A proline sits in a short strand on the surface of our target, its ring offering a small nonpolar ledge, and a loop carrying more prolines and glutamates runs on from it. The target is a protein from Mycobacteriales, annotated as containing an (S)-ureidoglycine aminohydrolase cupin domain, and our binder is a 93-residue helical minibinder. Every structure and outcome here is computed, and none comes from a binding experiment.

The target sequence is: MTTSTSTSTAVISDARAIELEDWGPLPEATAEPMATAGKKLWTGDGVLEVGLWKCAPGPSRWVFETNESITVLEGRMTVSEEGGQTYDINAGDSAVFAKGWTGTWDIHETILKVYTVF

The starting binder is: NEEIEKRIKMYIKYLKFFIKKLKKFEKKVEKGEGKEEDKKKVIKYFKAARLYFKWFKKKMKKSGDKELFLKFAKEILKLLKEILELVLEILKQ

Folding the sequences together gives this model.
Amino acid sequence: MTTSTSTSTAVISDARAIELEDWGPLPEATAEPMATAGKKLWTGDGVLEVGLWKCAPGPSRWVFETNESITVLEGRMTVSEEGGQTYDINAGDSAVFAKGWTGTWDIHETILKVYTVF
Amino acid sequence: NEEIEKRIKMYIKYLKFFIKKLKKFEKKVEKGEGKEEDKKKVIKYFKAARLYFKWFKKKMKKSGDKELFLKFAKEILKLLKEILELVLEILKQ
């Protein structure tokens, strides 16, 4: 069950205390199994979605088919753009992965993030 | 060996999770509601299952515990067969 509204304001209060659903292992993992959990908090038209996502450490490879903005609440990771730069993303940092972004995420400490897909 | 066995049981749980997800996709496709994006997700689950099997083999080879490998290999291969069959059925639709 997800909390969503298509026309109403949604507020994410005390995100770290929100109970997450088991979303199973990350299919994007490239070495070892990586557990995930999450919760959809708001869903709009099309791909529009806001939620929480938690992911255990490990490397993964991504091809983004939508835009995604994230704010990391806990943990840290290194993201490397294919053919491009490498960035360290820590708790308190935000990043945007534009549609078509291809690269790797190397999660060092369990990530908890707020995400917006648009 | 007890720690390794825990990790193998977790892997088996993950394979069962992939099967559950694939069965939901199969039902969606049977209803005519499947999308190309869903087929891309199915392929990701198959690739992840293959990767996790490589991980299992590597861990078992490093441990050298043939009895532990044999204890779980039959069940793991049965689950991988089911995953493959589901993937093929979904992609044929």

That proline is the target's Pro25. Trp23 and Gly24 precede it, and Pro27, Glu28, Glu32 and Pro33 lie in the loop that follows. The binder meets this stretch with its first two helices. Each trial mutates the working design, the best so far, and is compared with it.

What happens with F46M, in the binder's second helix? It scores below the starting design. Phe46 has no steady contact with the target, yet with methionine there the complex cannot be modelled reliably. The contacts don't explain this, though the ring may help support the binder's own fold.

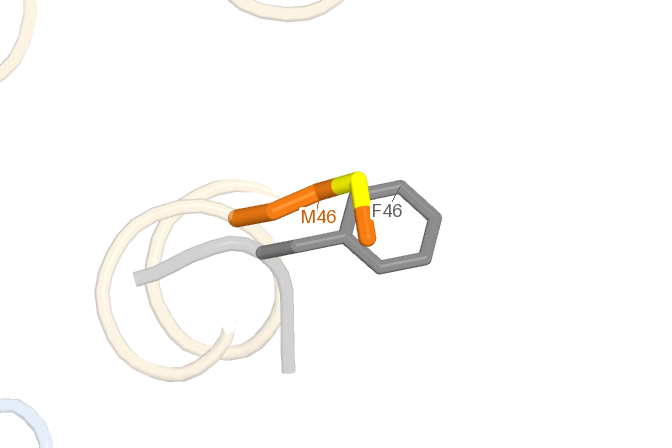
F46M is shown with no target residue near enough to draw; in the close-ups, old side chains are gray, new ones orange and target residues blue. Throughout, dashed lines are the polar contacts of just the one model drawn; the text goes by what most predictions agree on, which may be fewer bonds.

How does A48L+Y52A, on the same helix, compare? The pair is expected to hurt. The binder's Ala48 lies against the target's Pro27, while its Tyr52 touches Pro25 and Pro33 and hydrogen-bonds to the backbone of Leu26. The variant has no dependable placement. Leucine may crowd Pro27, or alanine may leave a hollow where the ring was, but this trial cannot separate the two.

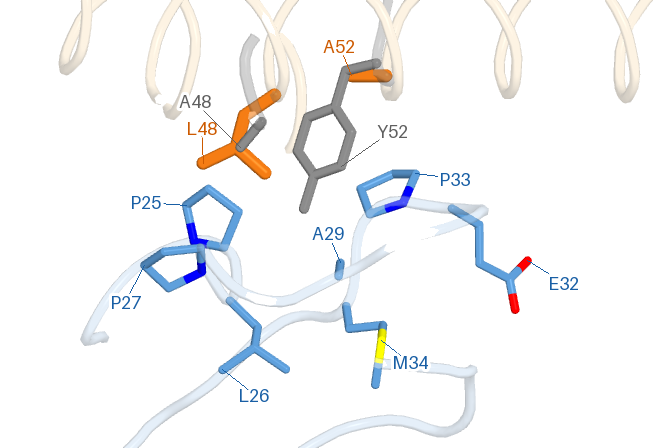
A48L+Y52A is shown with target residues including Pro25, Leu26, Pro27 and Pro33.

What about Y14R, in the first helix? This scores below the starting design too. The binder's Tyr14 rests on the target's Pro25 and Pro33, and with arginine the binding arrangement becomes uncertain. A long, positively charged side chain may be a poor neighbor for those rings, especially on a helix already rich in lysine.

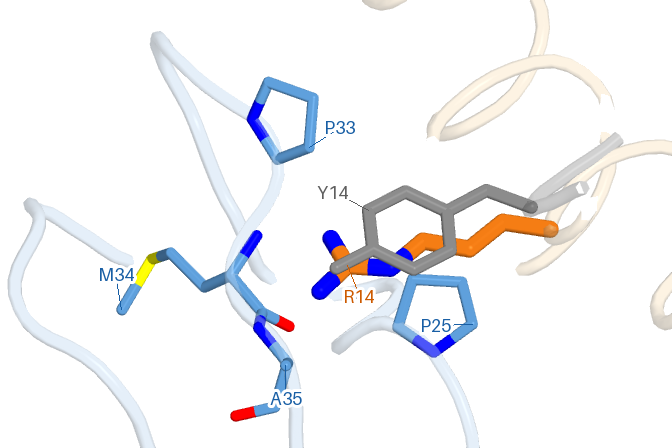
Y14R, laid onto the earlier design's pose, is shown with the target's Pro25, Pro33, Met34 and Ala35.

What does K41M do in the second helix? It is expected to help, and it gives us a new working design. Neither lysine nor methionine at binder position 41 touches the target steadily, so direct contacts offer no explanation. Methionine is uncharged and well suited to helices, and it might ease repulsion among the surrounding lysines.

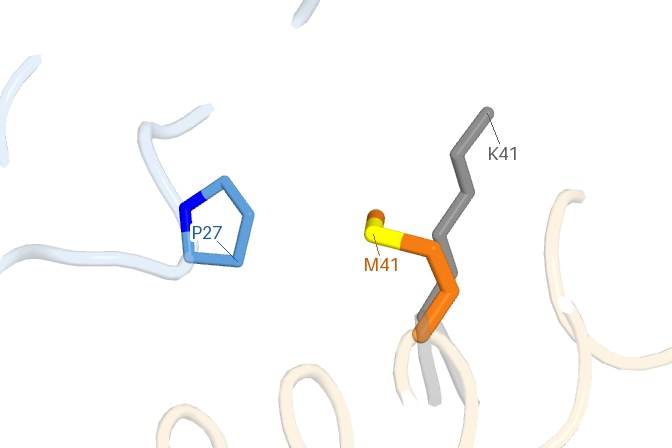
K41M is shown near the target's Pro27.

With Met41 in place, how does Y14D fare? It scores far above the working design and is carried forward. Tyr14 reaches the target's Pro25, Pro33 and Ala35, whereas the shorter Asp14 touches only Pro25. Meanwhile, the binder's Tyr11 comes to lie on Pro33 and hydrogen-bonds to Glu32, and its Lys40 gains contact with Glu65. In exchange, the binder's Lys13 loses a salt bridge to Asp22, and its Leu51 eases away from Ala29 and Thr30.

A reasonable inference is that a short side chain lets Tyr11 settle against the loop, as neither tyrosine nor arginine would. The negative charge may also suit the nearby binder lysines. A residue can touch less of the target and still improve the predicted complex.

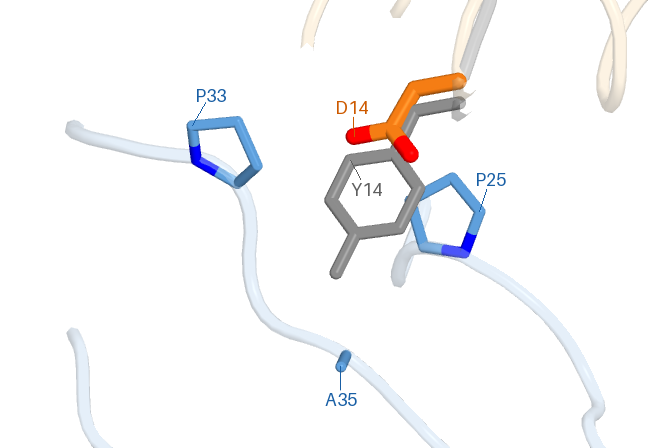
Y14D is shown with the target's Pro25, Pro33 and Ala35.

What follows from L84K, over in the third helix? The variant falls far below the working design. The binder's Leu84 makes no lasting contact with the target, yet lysine leaves the complex without a trustworthy model. The interface gives no reason, but a charge at this position may disturb the hydrophobic packing between the binder's helices.

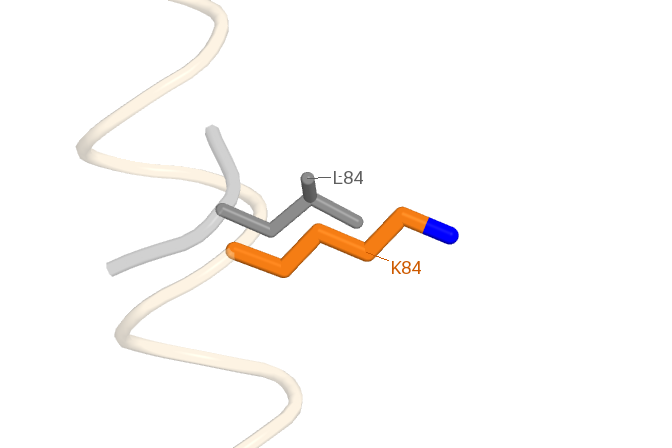
L84K is shown with no target residue close enough to draw.

Back in the first helix, what is the effect of F17M? It is expected to hurt a great deal. The binder's Phe17 covers the target's Trp23, Gly24 and Pro25, while methionine keeps no steady contact. The binder shifts: Ala48 leaves Pro27 and Trp55 leaves Ala29 and Thr30, although Leu51 picks up Ala29. Glycine has no side chain, so it leaves a flat stretch of backbone that an aromatic ring probably covers better than a flexible chain can.

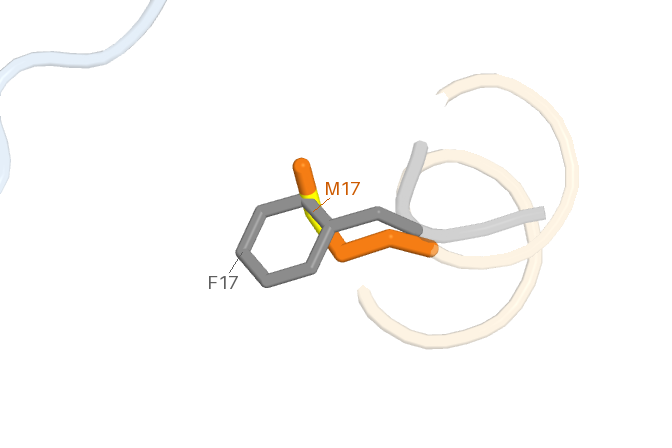
F17M is shown with the old binder laid onto the new pose, and no target residue is near enough to draw.

Where does K44N, in the second helix, land? It scores far below the working design. The binder's Lys44 lies along the target's Pro27 and Glu28 and forms a salt bridge with the glutamate. With asparagine, no reliable docking emerges. Being shorter and neutral, it presumably supplies neither the reach nor the charge that this acidic part of the loop favors.

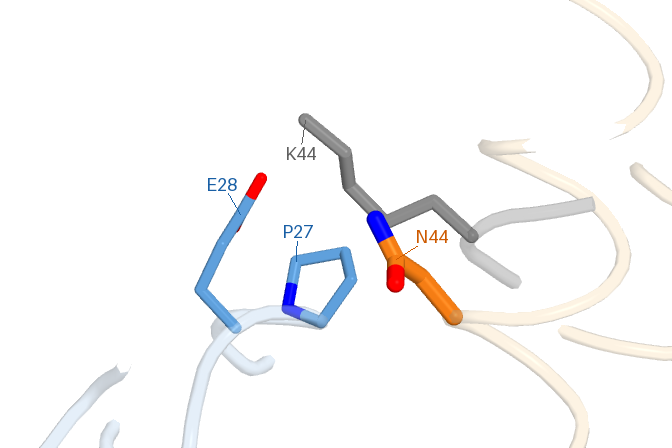
K44N is shown with the target's Pro27 and Glu28.

One helical turn along, what does A48Y do? It is expected to hurt badly. Ala48 meets the target's Pro27 with only a methyl group, and tyrosine leaves the binder's position in doubt. The likely reason is that the helix passes too close to the proline to admit a ring. That would fit the earlier leucine variant, although it also carried another mutation.

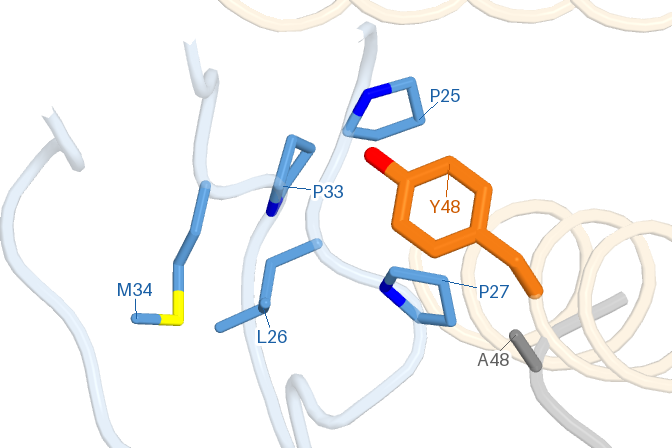
A48Y is shown with the target's Pro25, Leu26, Pro27, Pro33 and Met34.

And Y52W, which exchanges one aromatic residue for another? This lands far below the working design. At this stage the binder's Tyr52 rests on the target's Pro33, and tryptophan yields no convincing complex. Both can stack on proline, but the larger indole lacks tyrosine's hydroxyl and has a different outline, so the space may call for a particular shape.

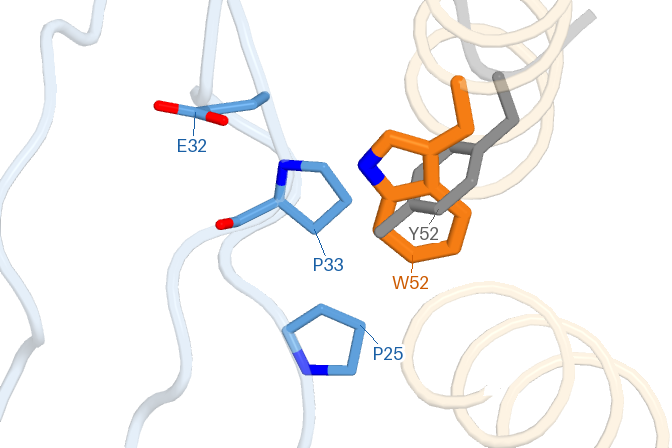
Y52W is shown with the target's Pro25, Glu32 and Pro33.

How does Y11M+A48Y, with a mutation in each of the first two helices, turn out? It scores far below the working design. The binder gives up Tyr11, which lies on Pro33 and hydrogen-bonds to Glu32, and again puts a ring in place of the alanine facing Pro27. No dependable arrangement results. Since A48Y is very costly alone, we learn little about methionine at position 11.

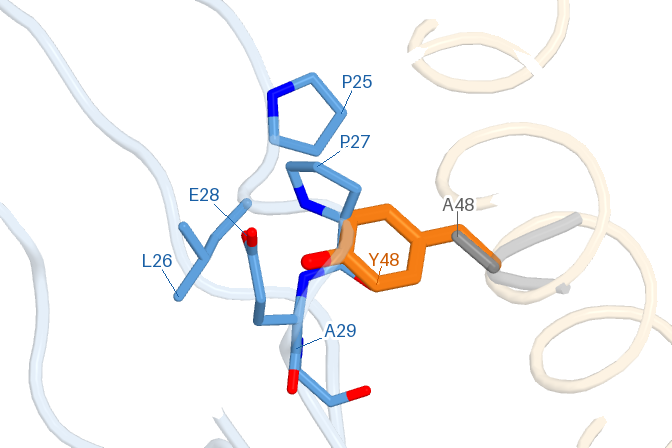
A48Y, with the variant laid onto the earlier design's pose, is shown beside the target's Pro25 through Ala29.

What should we expect of D14L+K40Y? Together they are expected to hurt severely. The binder's Asp14 touches the target's Pro25, and its Lys40 lies against Glu65 in a salt bridge. The variant cannot be placed with any assurance. Tyrosine cannot form that ion pair, and leucine is bulkier than aspartate and uncharged, so either mutation could be responsible.

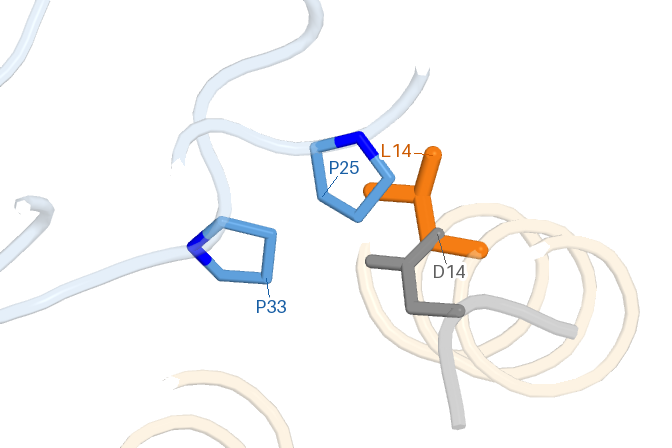
D14L is shown with the target's Pro25 and Pro33.

Returning to position 17, how does F17I compare? It also scores far below the working design. Where Phe17 spreads across the target's Trp23, Gly24 and Pro25, isoleucine gives no well-defined complex. It is strongly hydrophobic, but it branches close to the backbone and has no flat face. Taken with methionine, this suggests that nonpolar character alone is not enough here.

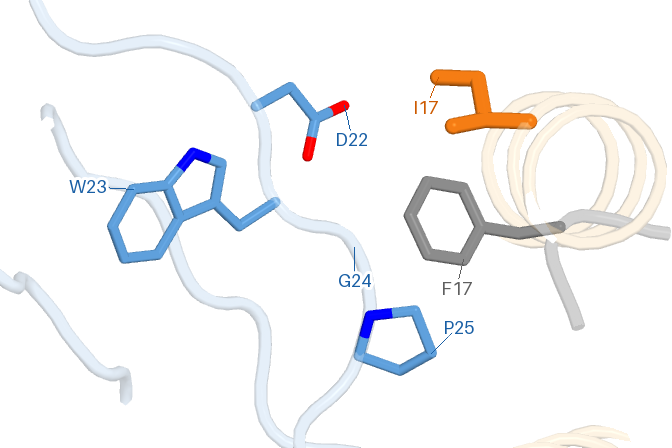
F17I is shown with the target's Asp22, Trp23, Gly24 and Pro25.

What does Y11V do on its own? It is expected to hurt greatly. The binder's Tyr11 offers a ring to the target's Pro33 and a hydrogen bond to Glu32, and with valine the docking is uncertain. Valine is short, has no hydroxyl and is less comfortable in a helix. Any of these may matter, but the result does tie a large cost to this one substitution.

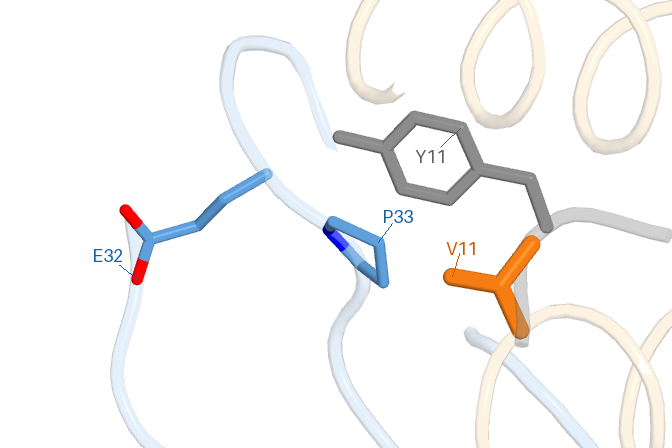
Y11V is shown with the target's Glu32 and Pro33.

What comes of D14Y+A73F, in the first and third helices? The pair scores far below the working design. The restored Tyr14 reaches Pro25, Pro33 and Ala35 again, while binder position 73 makes no steady target contact before or after. The binder's Lys13 regains its salt bridge with Asp22, Leu51 meets Thr30 and Tyr52 meets Pro25. However, Tyr11 loses both Glu32 and Pro33, and Trp55 loses Ala29.

This largely reverses the changes seen with Y14D, supporting the idea that tyrosines at 11 and 14 compete for Pro33. A contribution from Phe73 cannot be excluded.

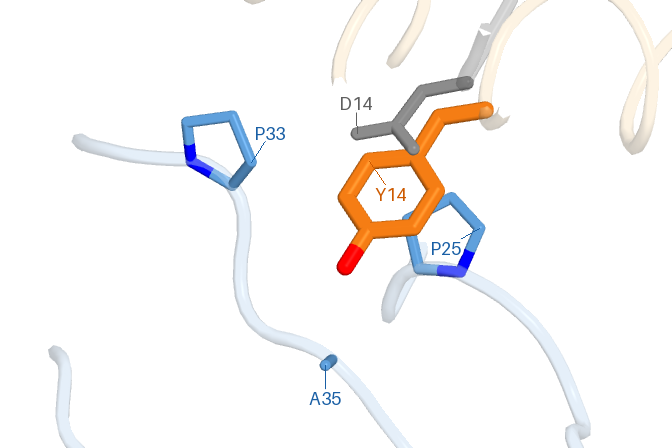
D14Y is shown with the target's Pro25, Pro33 and Ala35.

How about A49S+L51K, close together in the second helix? The combination is expected to hurt heavily. Binder position 49 has no steady target contact as either residue. Leu51 only grazes the target's Ala29 and Thr30, whereas Lys51 hydrogen-bonds to the backbone of Pro27 and Ala29. The binder's Arg7 also gains contact with Glu32, but Tyr11 loses its hydrogen bond there, and Trp55 comes off Ala29 and Thr30. Those losses may outweigh the gains, or serine may weaken the helix; neither mutation is tested alone.

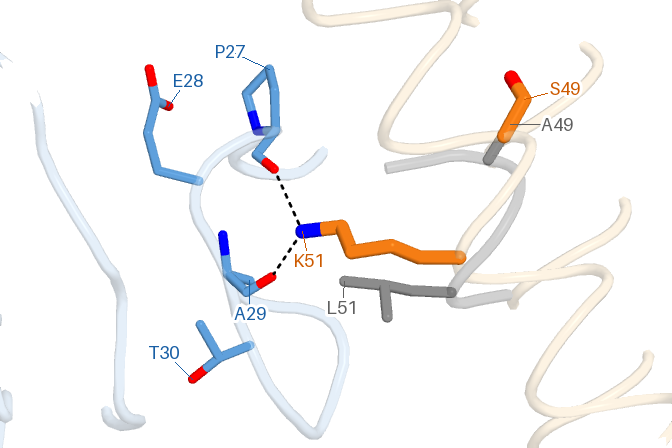
A49S+L51K is shown with the target's Pro27, Glu28, Ala29 and Thr30.

What is the result of F17D? It falls far below the working design. Aspartate holds none of Phe17's contacts with the target's Trp23, Gly24 and Pro25, and the binder moves. Its Asp14 leaves Pro25, Lys44 loses packing against Glu28 and Tyr45 leaves Pro27, while Leu51 gains Ala29. A small, charged group seems ill suited to covering this strand. As with methionine, the effects reach the second helix, suggesting that Phe17 helps set the position of the whole binder.

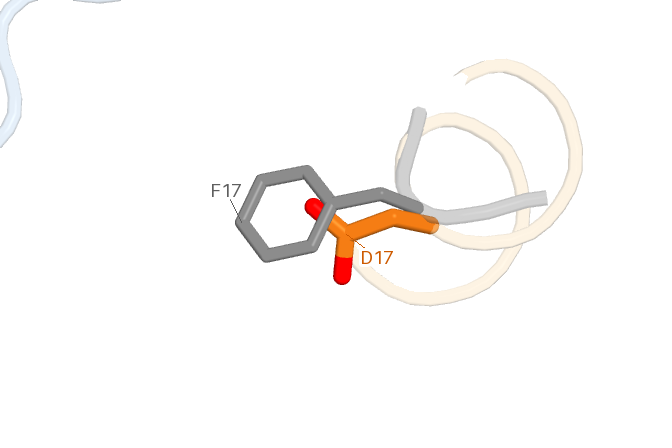
F17D is shown with the old binder laid onto the new pose, with no target residue close enough to draw.

And how does E37R+L51R, in the second helix, fare? It scores above the working design and takes its place. The binder's Glu37 has no steady target contact, and Arg37 only brushes Val47. Arg51 replaces leucine's glancing touch on Ala29 and Thr30 with hydrogen bonds to the backbone of Pro27 and Ala29, while Lys44 loses its contact with Pro27.

Arginine is a good donor to backbone carbonyls, and both mutations add positive charge toward an acidic target. Yet Lys51 bonded to the same residues in a variant that scored far below, so those bonds alone cannot account for the result. Here Trp55 keeps its contacts, which may matter, but the credit belongs to the pair.

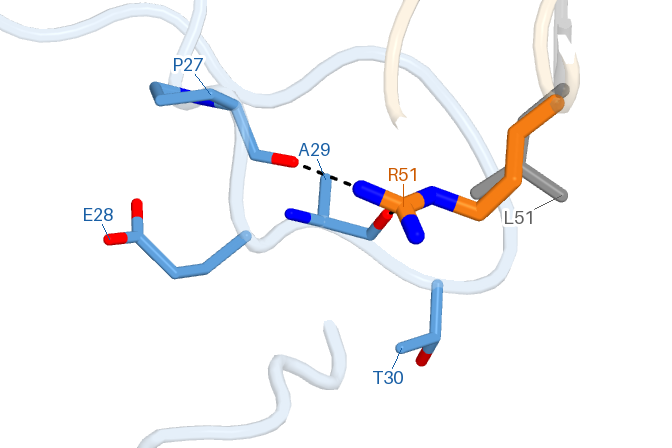
L51R is shown with the target's Pro27, Glu28, Ala29 and Thr30.

The best design overall therefore carries Y14D+E37R+K41M+L51R. It scores far above the starting design, and its interface is predicted with confidence.

Its sequence is: NEEIEKRIKMYIKDLKFFIKKLKKFEKKVEKGEGKERDKKMVIKYFKAARRYFKWFKKKMKKSGDKELFLKFAKEILKLLKEILELVLEILKQ

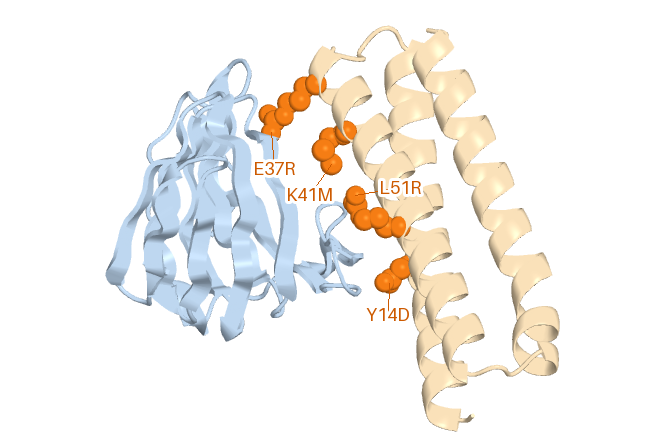
The final complex is shown with the target in pale blue, the binder in pale orange and the side chains that differ from the start as orange spheres.

So what does this target want from a binder? The predictions favor nonpolar cover for its prolines, much of it aromatic. The binder's Phe17 lies across Trp23, Gly24 and Pro25, with Phe18 and the short Asp14 also at Pro25. Tyr45 and the small Ala48 meet Pro27. Met10, Tyr11 and Tyr52 gather at Pro33, and Trp55 stretches along the loop from Ala29 to Pro33.

Around these, the predictions favor long, positive side chains. The binder's Lys44 pairs with Glu28, Lys40 with Glu65, and Arg7 and Lys59 with Glu32. Arg51 bonds to the loop's backbone, though it is only tested alongside Arg37. Away from direct contact, methionine is preferred to lysine at 41, and Phe46 and Leu84 are best retained.

The predictions argue against giving up the ring at binder position 17 or 11, placing long or bulky side chains at 14 or 48, enlarging Tyr52, or trading Lys44 for a short, neutral residue. They also favor judging each new contact by what it costs the rest of the interface.